A nanobody against a GDSL family lipase from Hyphomonas

The starting design is a nanobody (VHH) that sits against a Hyphomonas GDSL family lipase using all three CDR loops and part of its framework. Every structure and binding effect described here is computed, not measured.

Target sequence: MVFLGDSLTAGFGLAAEEALPEQVANVLKAEGIEARVVNAGVSGDTTANGLARFDWSVTAANADMVVIALGANDYLMGITPELAKQNLSAIIQKAKDNNIDCILVDLQPRSAMEEGGRDAAFASIYPDLAAQFGLIYYPSLMNGVENQPDLLQSDGLHPTSQGVRVMAENLAHFLEPVIERYE

Starting nanobody: QVQLVESGGGLVQAGGSLRLSCAASGATISSFPVTWFRQAPGKEREFVAAVLSYNGSTTYLPSVKGRFTISRDNAKNTVYLQMSSLKPEDTAVYYCGGARIIGYGFSGLKWYWGQGTQVTVSS

Backbone model:
């Protein structure tokens, strides 16, 4: 299973073994589930970057499943929701064309509670695409760590190693029934 | 009281160059992502280029990639947009904006906008 993501996948500021995909694999192993994970996270990547490297990062890794966790940098940079959605649609279509199952991961950008149609349009991308393509959908990547200063690095955004362990436990539990169908 | 102030706009002939500046006060420019937008008369505001705070990664609108370069000068607390090979369709008011984290995670973002600088490219 390949994790196609950004800094929240790559493990920005952390040792390689502390990153989210690696910790998900550790949690699954403790539950008796062996899963091959590939960390294809790149800090700073947008949905456009993920699309551009899909063939190299996902297809060339012989993935049977891709976990798509992109769009946070699109949101932070002010990239339009329409463009981000178009790029994510293209990523999902590439996975389907290669017989790779998709899991779509949503950050739930809570800034959508502030103002304006952009925030609402950005928040709607993930449930809309999950419904359109019939995807397995994980709605809350940062569940358990948002608004937890002790679980976030000094920038208030990137999780600490303990924050990643909280995220990995939640995500691994979600993935258990999905992975059991493959191994 | 974070303020962003754009400068460096003007009139230039097609094929020419300009460098726009986005000077920050009330915050360190490297502590938040900075984005250039543009808006032509009668059109919606359009993303042009951005630079991330934590690793300096850059992203460009496809139609300007290879012609425009965004950069950051931490000593001057300023972000630049170097524009070259300018075309009449690049004519717009250019704005810089930033998304500063004021809480924890994505639940505490605040956007700051400059007032804009006019760029006019004549044929």
């Amino acid at each position: 299973m390949v994790f196609l993501g950004d800094s929240l996948t790559a493990g920005f500021g952390l040792a390689a073994e502390e990153a989210l995909p690696e910790q998900v694999a550790n949690v699954l192993k403790a539950e008796g589930i062996e899963a091959r994970v590939v960390n294809a996270g790149v800090s700073g990547d947008t949905t456009a970057n993920g699309l551009a490297r899909f063939d190299w990062s996902v297809t060339a890794a012989n993935a049977d499943m891709v976990v798509i966790a992109l769009g946070a940098n699109d949101y932070l940079m002010g990239i339009t929701p329409e463009l981000a959605k178009q790029n994510l649609s293209a990523i999902i279509q590439k996975a389907k064309d290669n017989n790779i199952d998709c899991i779509l991961v949503d950050l739930q950008p809570r800034s959508a509670m502030e103002e304006g149609g952009r925030d609402a349009a950005f928040a709607s991308i993930y449930p809309d695409l999950a419904a359109q393509f019939g995807l397995i959908y994980y709605p809350s990547l940062m569940n358990g760590v948002e608004n937890q200063p002790d679980l976030l690095q000094s920038d208030g955004l990137h999780p600490t190693s303990q924050g990643v362990r909280v995220m990995a436990e939640n995500l691994a539990h979600f993935l258990e029934p999905v992975i059991e169908r493959y191994e | 009281q974070v303020q962003l102030v754009e400068s460096g706009g003007g009139l230039v002939q097609a094929g020419g160059s300009l460098r726009l500046s986005c000077a920050a006060s009330g915050a360190t420019i490297s502590s938040f992502p900075v984005t250039w937008f543009r808006q032509a008369p009668g059109k919606e505001r359009e993303f042009v280029a951005a630079v991330l705070s934590y690793n300096g990664s850059t992203t460009y609108l496809p139609s300007v990639k290879g012609r425009f370069t965004i950069s950051r000068d931490n000593a001057k607390n300023t972000v630049y947009l170097q524009m070259s090979s300018l075309k009449p369709e690049d004519t717009a008011v250019y704005y810089c904006g930033g998304a500063r984290i004021i809480g924890y995670g994505f639940s505490g973002l605040k956007w700051y906008w400059g007032q804009g600088t006019q760029v006019t490219v004549s044929s």

Numbering runs sequentially along each chain. The binder's Thr35, Ala50, Leu52, Thr59 and Trp111 surround target Met77. In CDR2, Tyr54 hydrogen-bonds to target Ser7 and Asn73. In CDR3, Tyr104 rests on target Asn147, Pro149 and Leu152, while Phe106 lies against a nonpolar patch that includes target Leu76 and Leu157. Each step alters the working design, meaning the best one so far.

The first replacement is L52F, and the variant seems, by prediction, to bind far less strongly than the starting design. Leu52 fits against target Gly44, Asn73 and Met77, whereas the variant cannot be placed reliably. A rigid ring may be too bulky for that space.

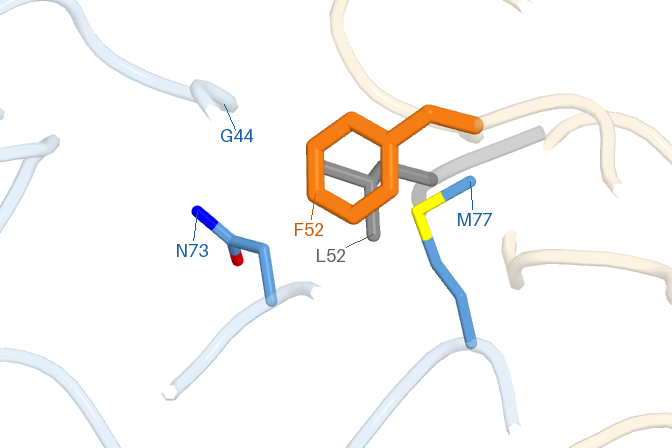
L52F beside target Gly44, Asn73 and Met77, with the old side chain gray, the new one orange and target residues blue. In every panel, a dashed line is a polar contact in that particular model; some don't hold up in repeat predictions, and the text doesn't count them.

Here is what T59L does to this binder: it lowers predicted affinity. Thr59 in CDR2 touches target Met77, and leucine reaches Thr46 and Ile79 as well. The added contact brings no benefit, suggesting that a small, polar side chain suits this spot.

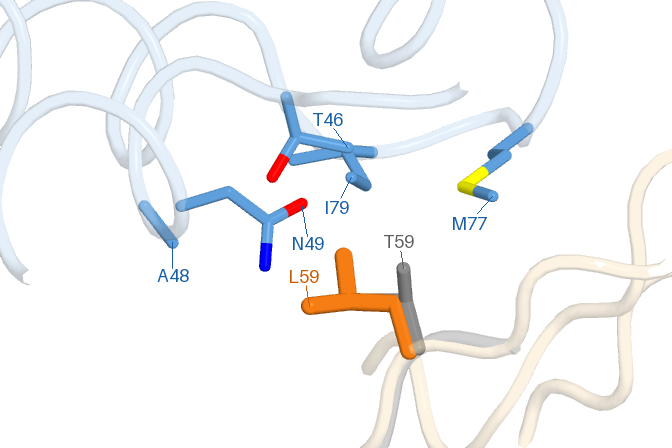
T59L with target Thr46, Met77 and Ile79.

Engineered together into the working design, T35L, A50D and F106W greatly loosen predicted binding, leaving no dependable pose. Thr35 in CDR1 gives up the hydroxyl that can bond to the backbone of target Met77, and aspartate brings a charge beside the same methionine. Tryptophan also enlarges a well-surrounded CDR3 side chain. Any of these could be responsible.

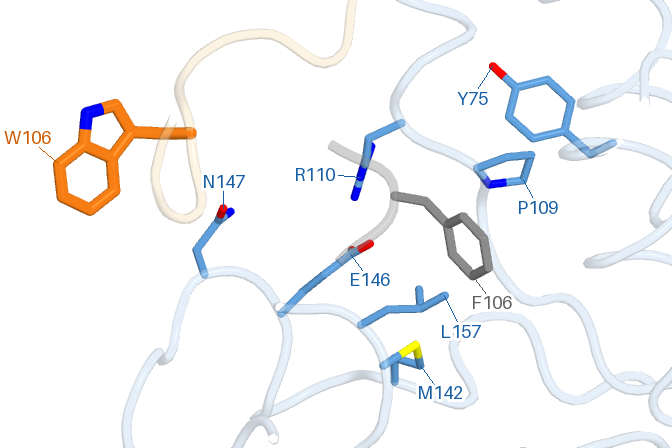
F106W laid onto the earlier design's pose, near target Tyr75, Pro109, Met142 and Leu157.

The variant with L52D and F106R is predicted to bind far less strongly than the working design, and its placement is uncertain. Both original side chains cover nonpolar target surface, Leu52 at Met77 and Phe106 at Leu76 and Leu157. Burying charges there is probably costly, since they must shed their water.

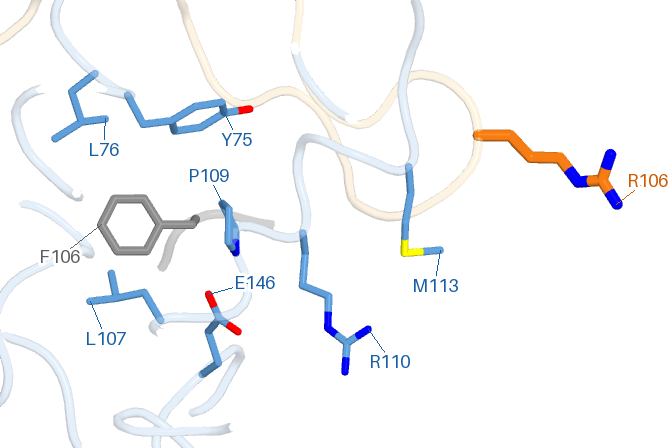
F106R laid onto the earlier design's pose, near target Tyr75, Leu76, Leu107 and Arg110.

What Y104E does is sharply lower predicted affinity. The tyrosine lies across target Asn147, Pro149 and Leu152, and with glutamate no convincing complex emerges. A flexible, charged side chain is probably a poor substitute for a broad ring over proline and leucine.

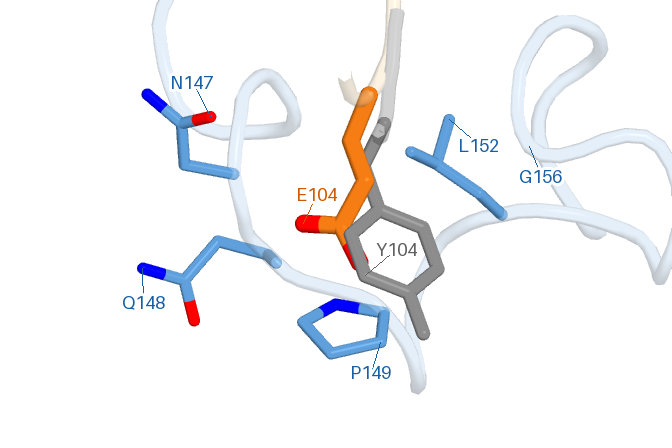
Y104E with target Asn147, Pro149 and Leu152.

Built into the working design, Y104F and F106L loosen modelled binding by a wide margin. Phe104 keeps the tyrosine's target neighbors, and Leu106 stays on the nonpolar patch but no longer reaches target Leu8. These modest differences do not explain so large a drop, and neither replacement can be singled out.

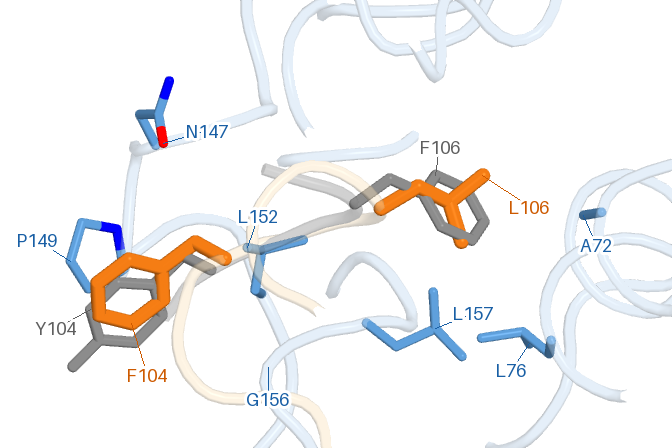
Y104F and F106L with target Leu76, Asn147, Pro149 and Leu157.

The variant carrying L52V, N55R and S107Y is expected to bind much less strongly, and it has no trustworthy pose. Valine shortens the side chain facing target Met77, and arginine displaces the asparagine bonded to the backbone of target Ser43. Tyrosine adds bulk where CDR3 only grazes target Glu146 and Asn147. Their effects cannot be separated.

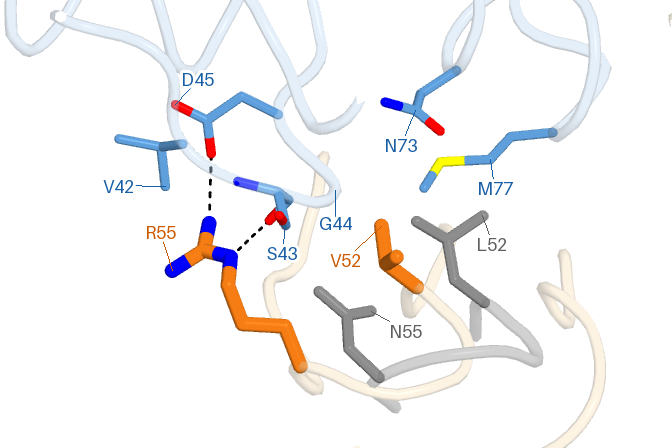
L52V and N55R with target Ser43, Gly44, Asn73 and Met77.

Here is what L52F, Y54R and S107R do together: they greatly lower predicted affinity, and the binding geometry is unresolved. L52F is damaging alone and could account for this. Removing Tyr54 also sacrifices its hydrogen bonds and its ring contact with target Phe12 and His158. The starting design remains the working design.

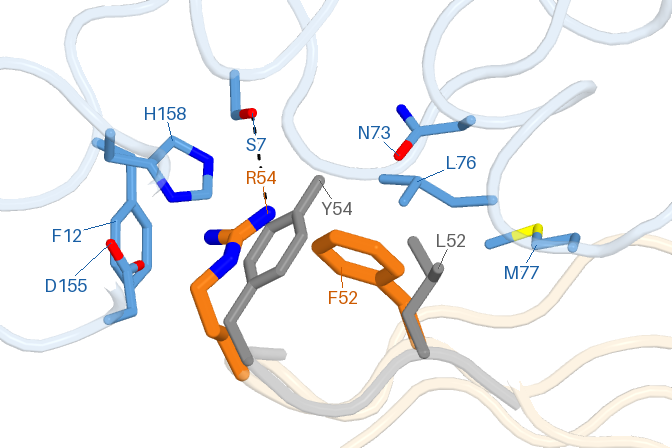
Y54R and L52F with target Ser7, Phe12, Asn73, Met77 and His158.

Introduced together, N55V, S57T and S107R tighten predicted binding. In CDR2, Val55 trades a hydrogen bond for packing against target Ser43, while Thr57 settles on target Gly44 and bonds to its backbone, where serine hardly made contact. Arg107 is long enough to hydrogen-bond to target Asn147. Elsewhere, binder Pro33 gains contact with target Leu76, and Tyr54 loses its bond to target Gly44. The new bonds plausibly help, but the credit belongs to the set, and all three replacements carry forward.

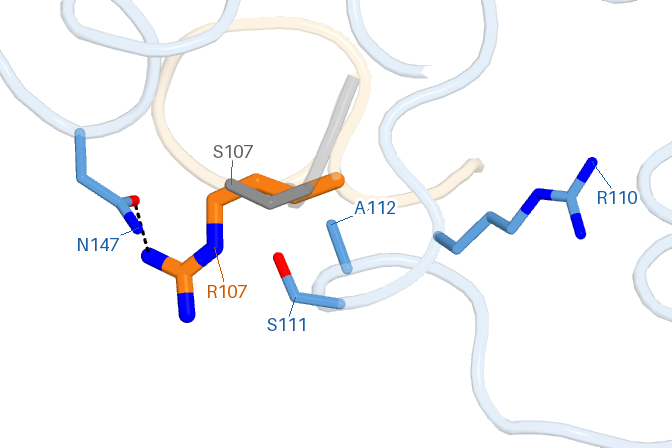
S107R with target Arg110, Ser111, Ala112 and Asn147.

It seems from the prediction that the variant with F106L and G108S binds more strongly than the working design. Leu106 lets go of target Leu8, Ala72, Pro109 and Met142, keeps Leu76 and Leu157, and adds Tyr75. Its backbone now bonds to target Glu146, and the backbone of Tyr104 pairs with that of target Asn147. Ser108 has no lasting target contact, so the gain may come from a reseated loop. F106L fared badly alongside Y104F, so its value probably depends on the surrounding sequence. Both replacements are kept.

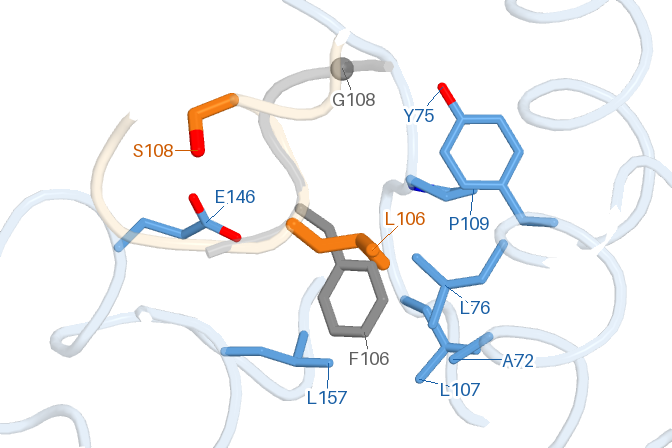
F106L and G108S with target Tyr75, Leu76, Glu146 and Leu157.

The effect of F32L is to lower predicted affinity. Neither side chain at this CDR1 position holds a contact with the target, so the interface offers no explanation. The phenylalanine may support the loop's shape.

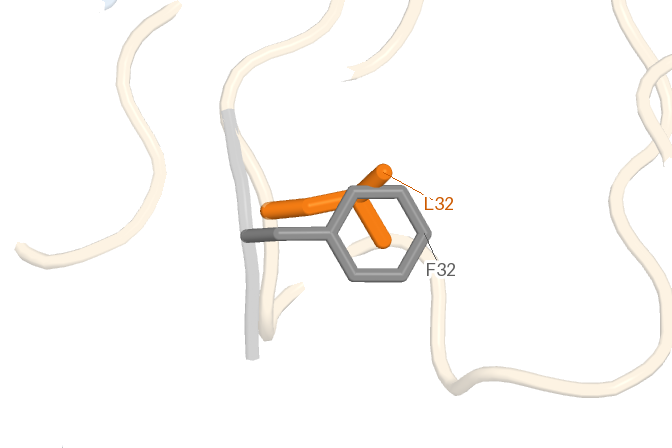
F32L, with no target residue near enough to draw.

Placed in the working design, Y104V greatly loosens computed binding. Valine still touches target Asn147 and Pro149, but its backbone does not bond to Asn147, and the bond from binder Leu106 to target Glu146 also disappears. Tyrosine may hold this stretch of CDR3 in position for those bonds.

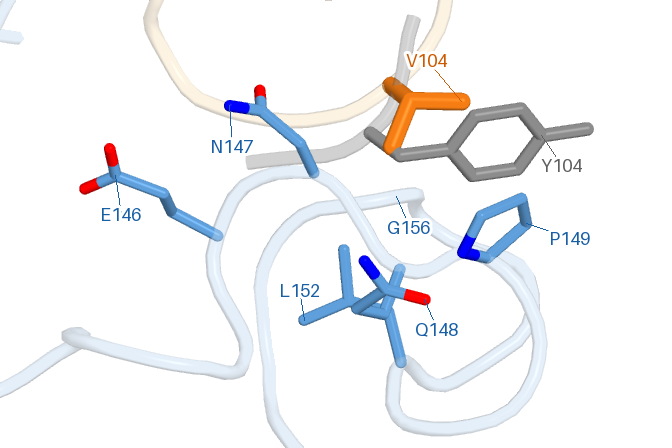
Y104V with target Glu146, Asn147, Pro149 and Leu152.

The variant with L52I and T59L is predicted to bind far less strongly than the working design. Ile52 keeps target Asn73 and Met77 but loses Gly44, as does binder Thr57. Leu59 gains no new partner, and binder Arg107 comes close to the like charge of target Arg110. T59L was already unfavorable alone, and isoleucine's branching near the backbone may further disturb CDR2.

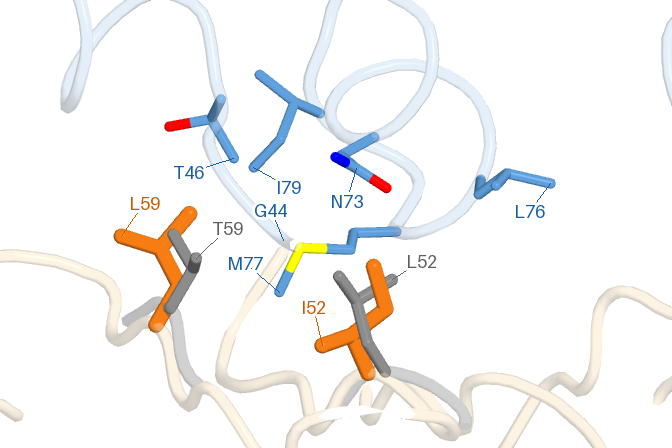
L52I and T59L with target Gly44, Asn73, Met77 and Ile79.

Here is what P33T does to this binder: it raises predicted affinity. Proline at this CDR1 position touches target Leu76, while threonine covers both Leu76 and Met77. Binder Leu52 also gains Leu76, although Tyr54 loses packing against target Ser43 and Gly44. A closer fit around the target's nonpolar pair is a likely reason for the gain, and P33T joins the working design.

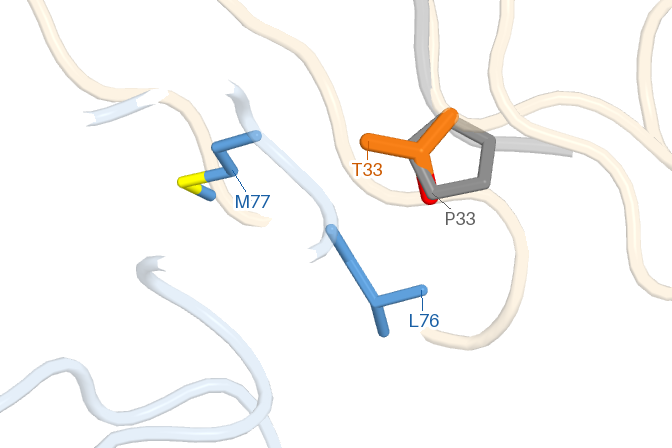
P33T with target Leu76 and Met77.

Engineered into the working design, T57Q, I101F and L106M roughly preserve predicted binding. Gln57 stays on target Gly44, and Phe101 in CDR3 adds target Leu76 to Gly156 and Leu157. Met106 shifts to target Tyr75 and Leu107 while retaining the backbone bond to Glu146. The changes may be individually neutral or may cancel, and none is carried forward.

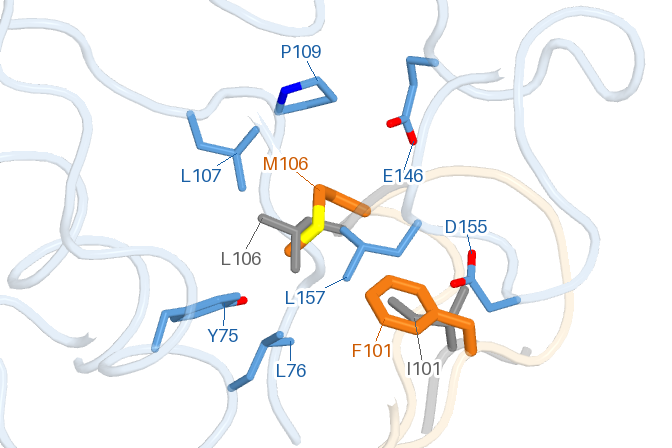
L106M and I101F with target Tyr75, Leu76, Leu107 and Leu157.

The L106H variant is expected to bind less strongly than the working design. Histidine adds a side-chain hydrogen bond to target Glu146 but leaves Leu76 and Leu157, and binder Tyr104 loses target Leu152. The polar bond apparently does not repay the lost nonpolar contact.

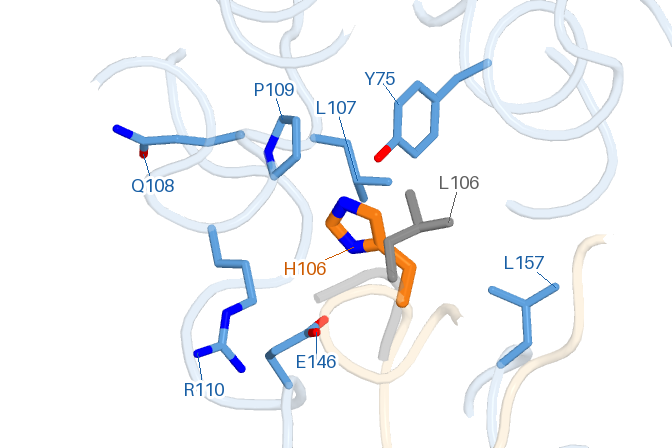
L106H with target Leu107, Pro109, Glu146 and Leu157.

What T59W and S108V do together is sharply lower predicted affinity. Trp59 spreads beyond target Met77 to Thr46, Ala48 and Asn49, while position 108 only brushes the target before and after. Binder Leu106 gains target Arg110 and Met142 but loses Leu76, which binder Ala99 now touches. The contacts do not clearly explain the drop, though it agrees with the other poor results for bulk at position 59. Neither replacement is kept.

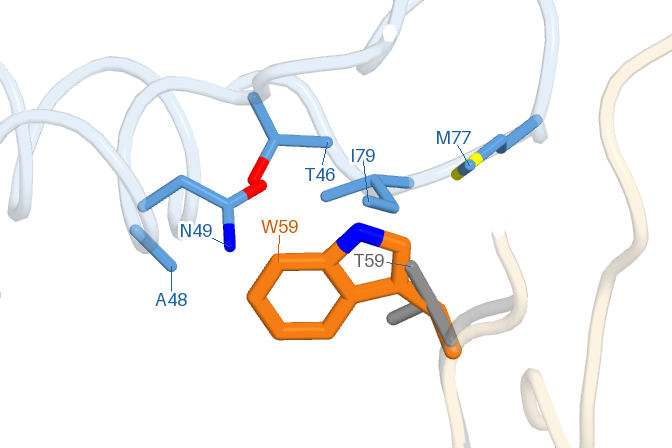
T59W with target Thr46, Ala48, Asn49 and Met77.

The best design overall carries P33T, N55V, S57T, F106L, S107R and G108S. It is predicted to bind far better than the starting design, and its interface is modelled with confidence.

Final nanobody: QVQLVESGGGLVQAGGSLRLSCAASGATISSFTVTWFRQAPGKEREFVAAVLSYVGTTTYLPSVKGRFTISRDNAKNTVYLQMSSLKPEDTAVYYCGGARIIGYGLRSLKWYWGQGTQVTVSS

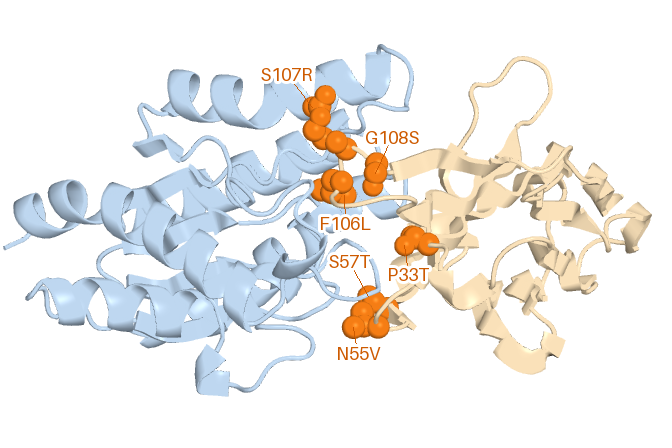
The whole final complex, with the target pale blue, the binder pale orange and side chains that differ from the start as orange spheres.

The predictions favor a binder that encloses target Leu76 and Met77 with compact, uncharged side chains: Thr33, Thr35, Ala50, Leu52 and Thr59, flanked by the nonpolar Leu109 and Trp111. Binder Tyr54 supplies a ring against target Phe12 and His158 and hydrogen bonds to Ser7 and Asn73. Beside it, Val55 and Thr57 cover target Ser43 and Gly44, though their benefit is seen only together with Arg107. In CDR3, the predictions favor tyrosine at 104 and a nonpolar residue such as leucine at 106, with the loop's backbone bonded to target Glu146, Asn147 and Gly156.

They disfavor larger residues at binder position 59, departures from Leu52 or Tyr104, histidine at 106, and leucine in place of Phe32. Variants that put charge against the nonpolar patches also fare poorly. On this target, extra contacts alone do not raise predicted affinity, and a close nonpolar fit with intact backbone hydrogen bonds appears to matter more.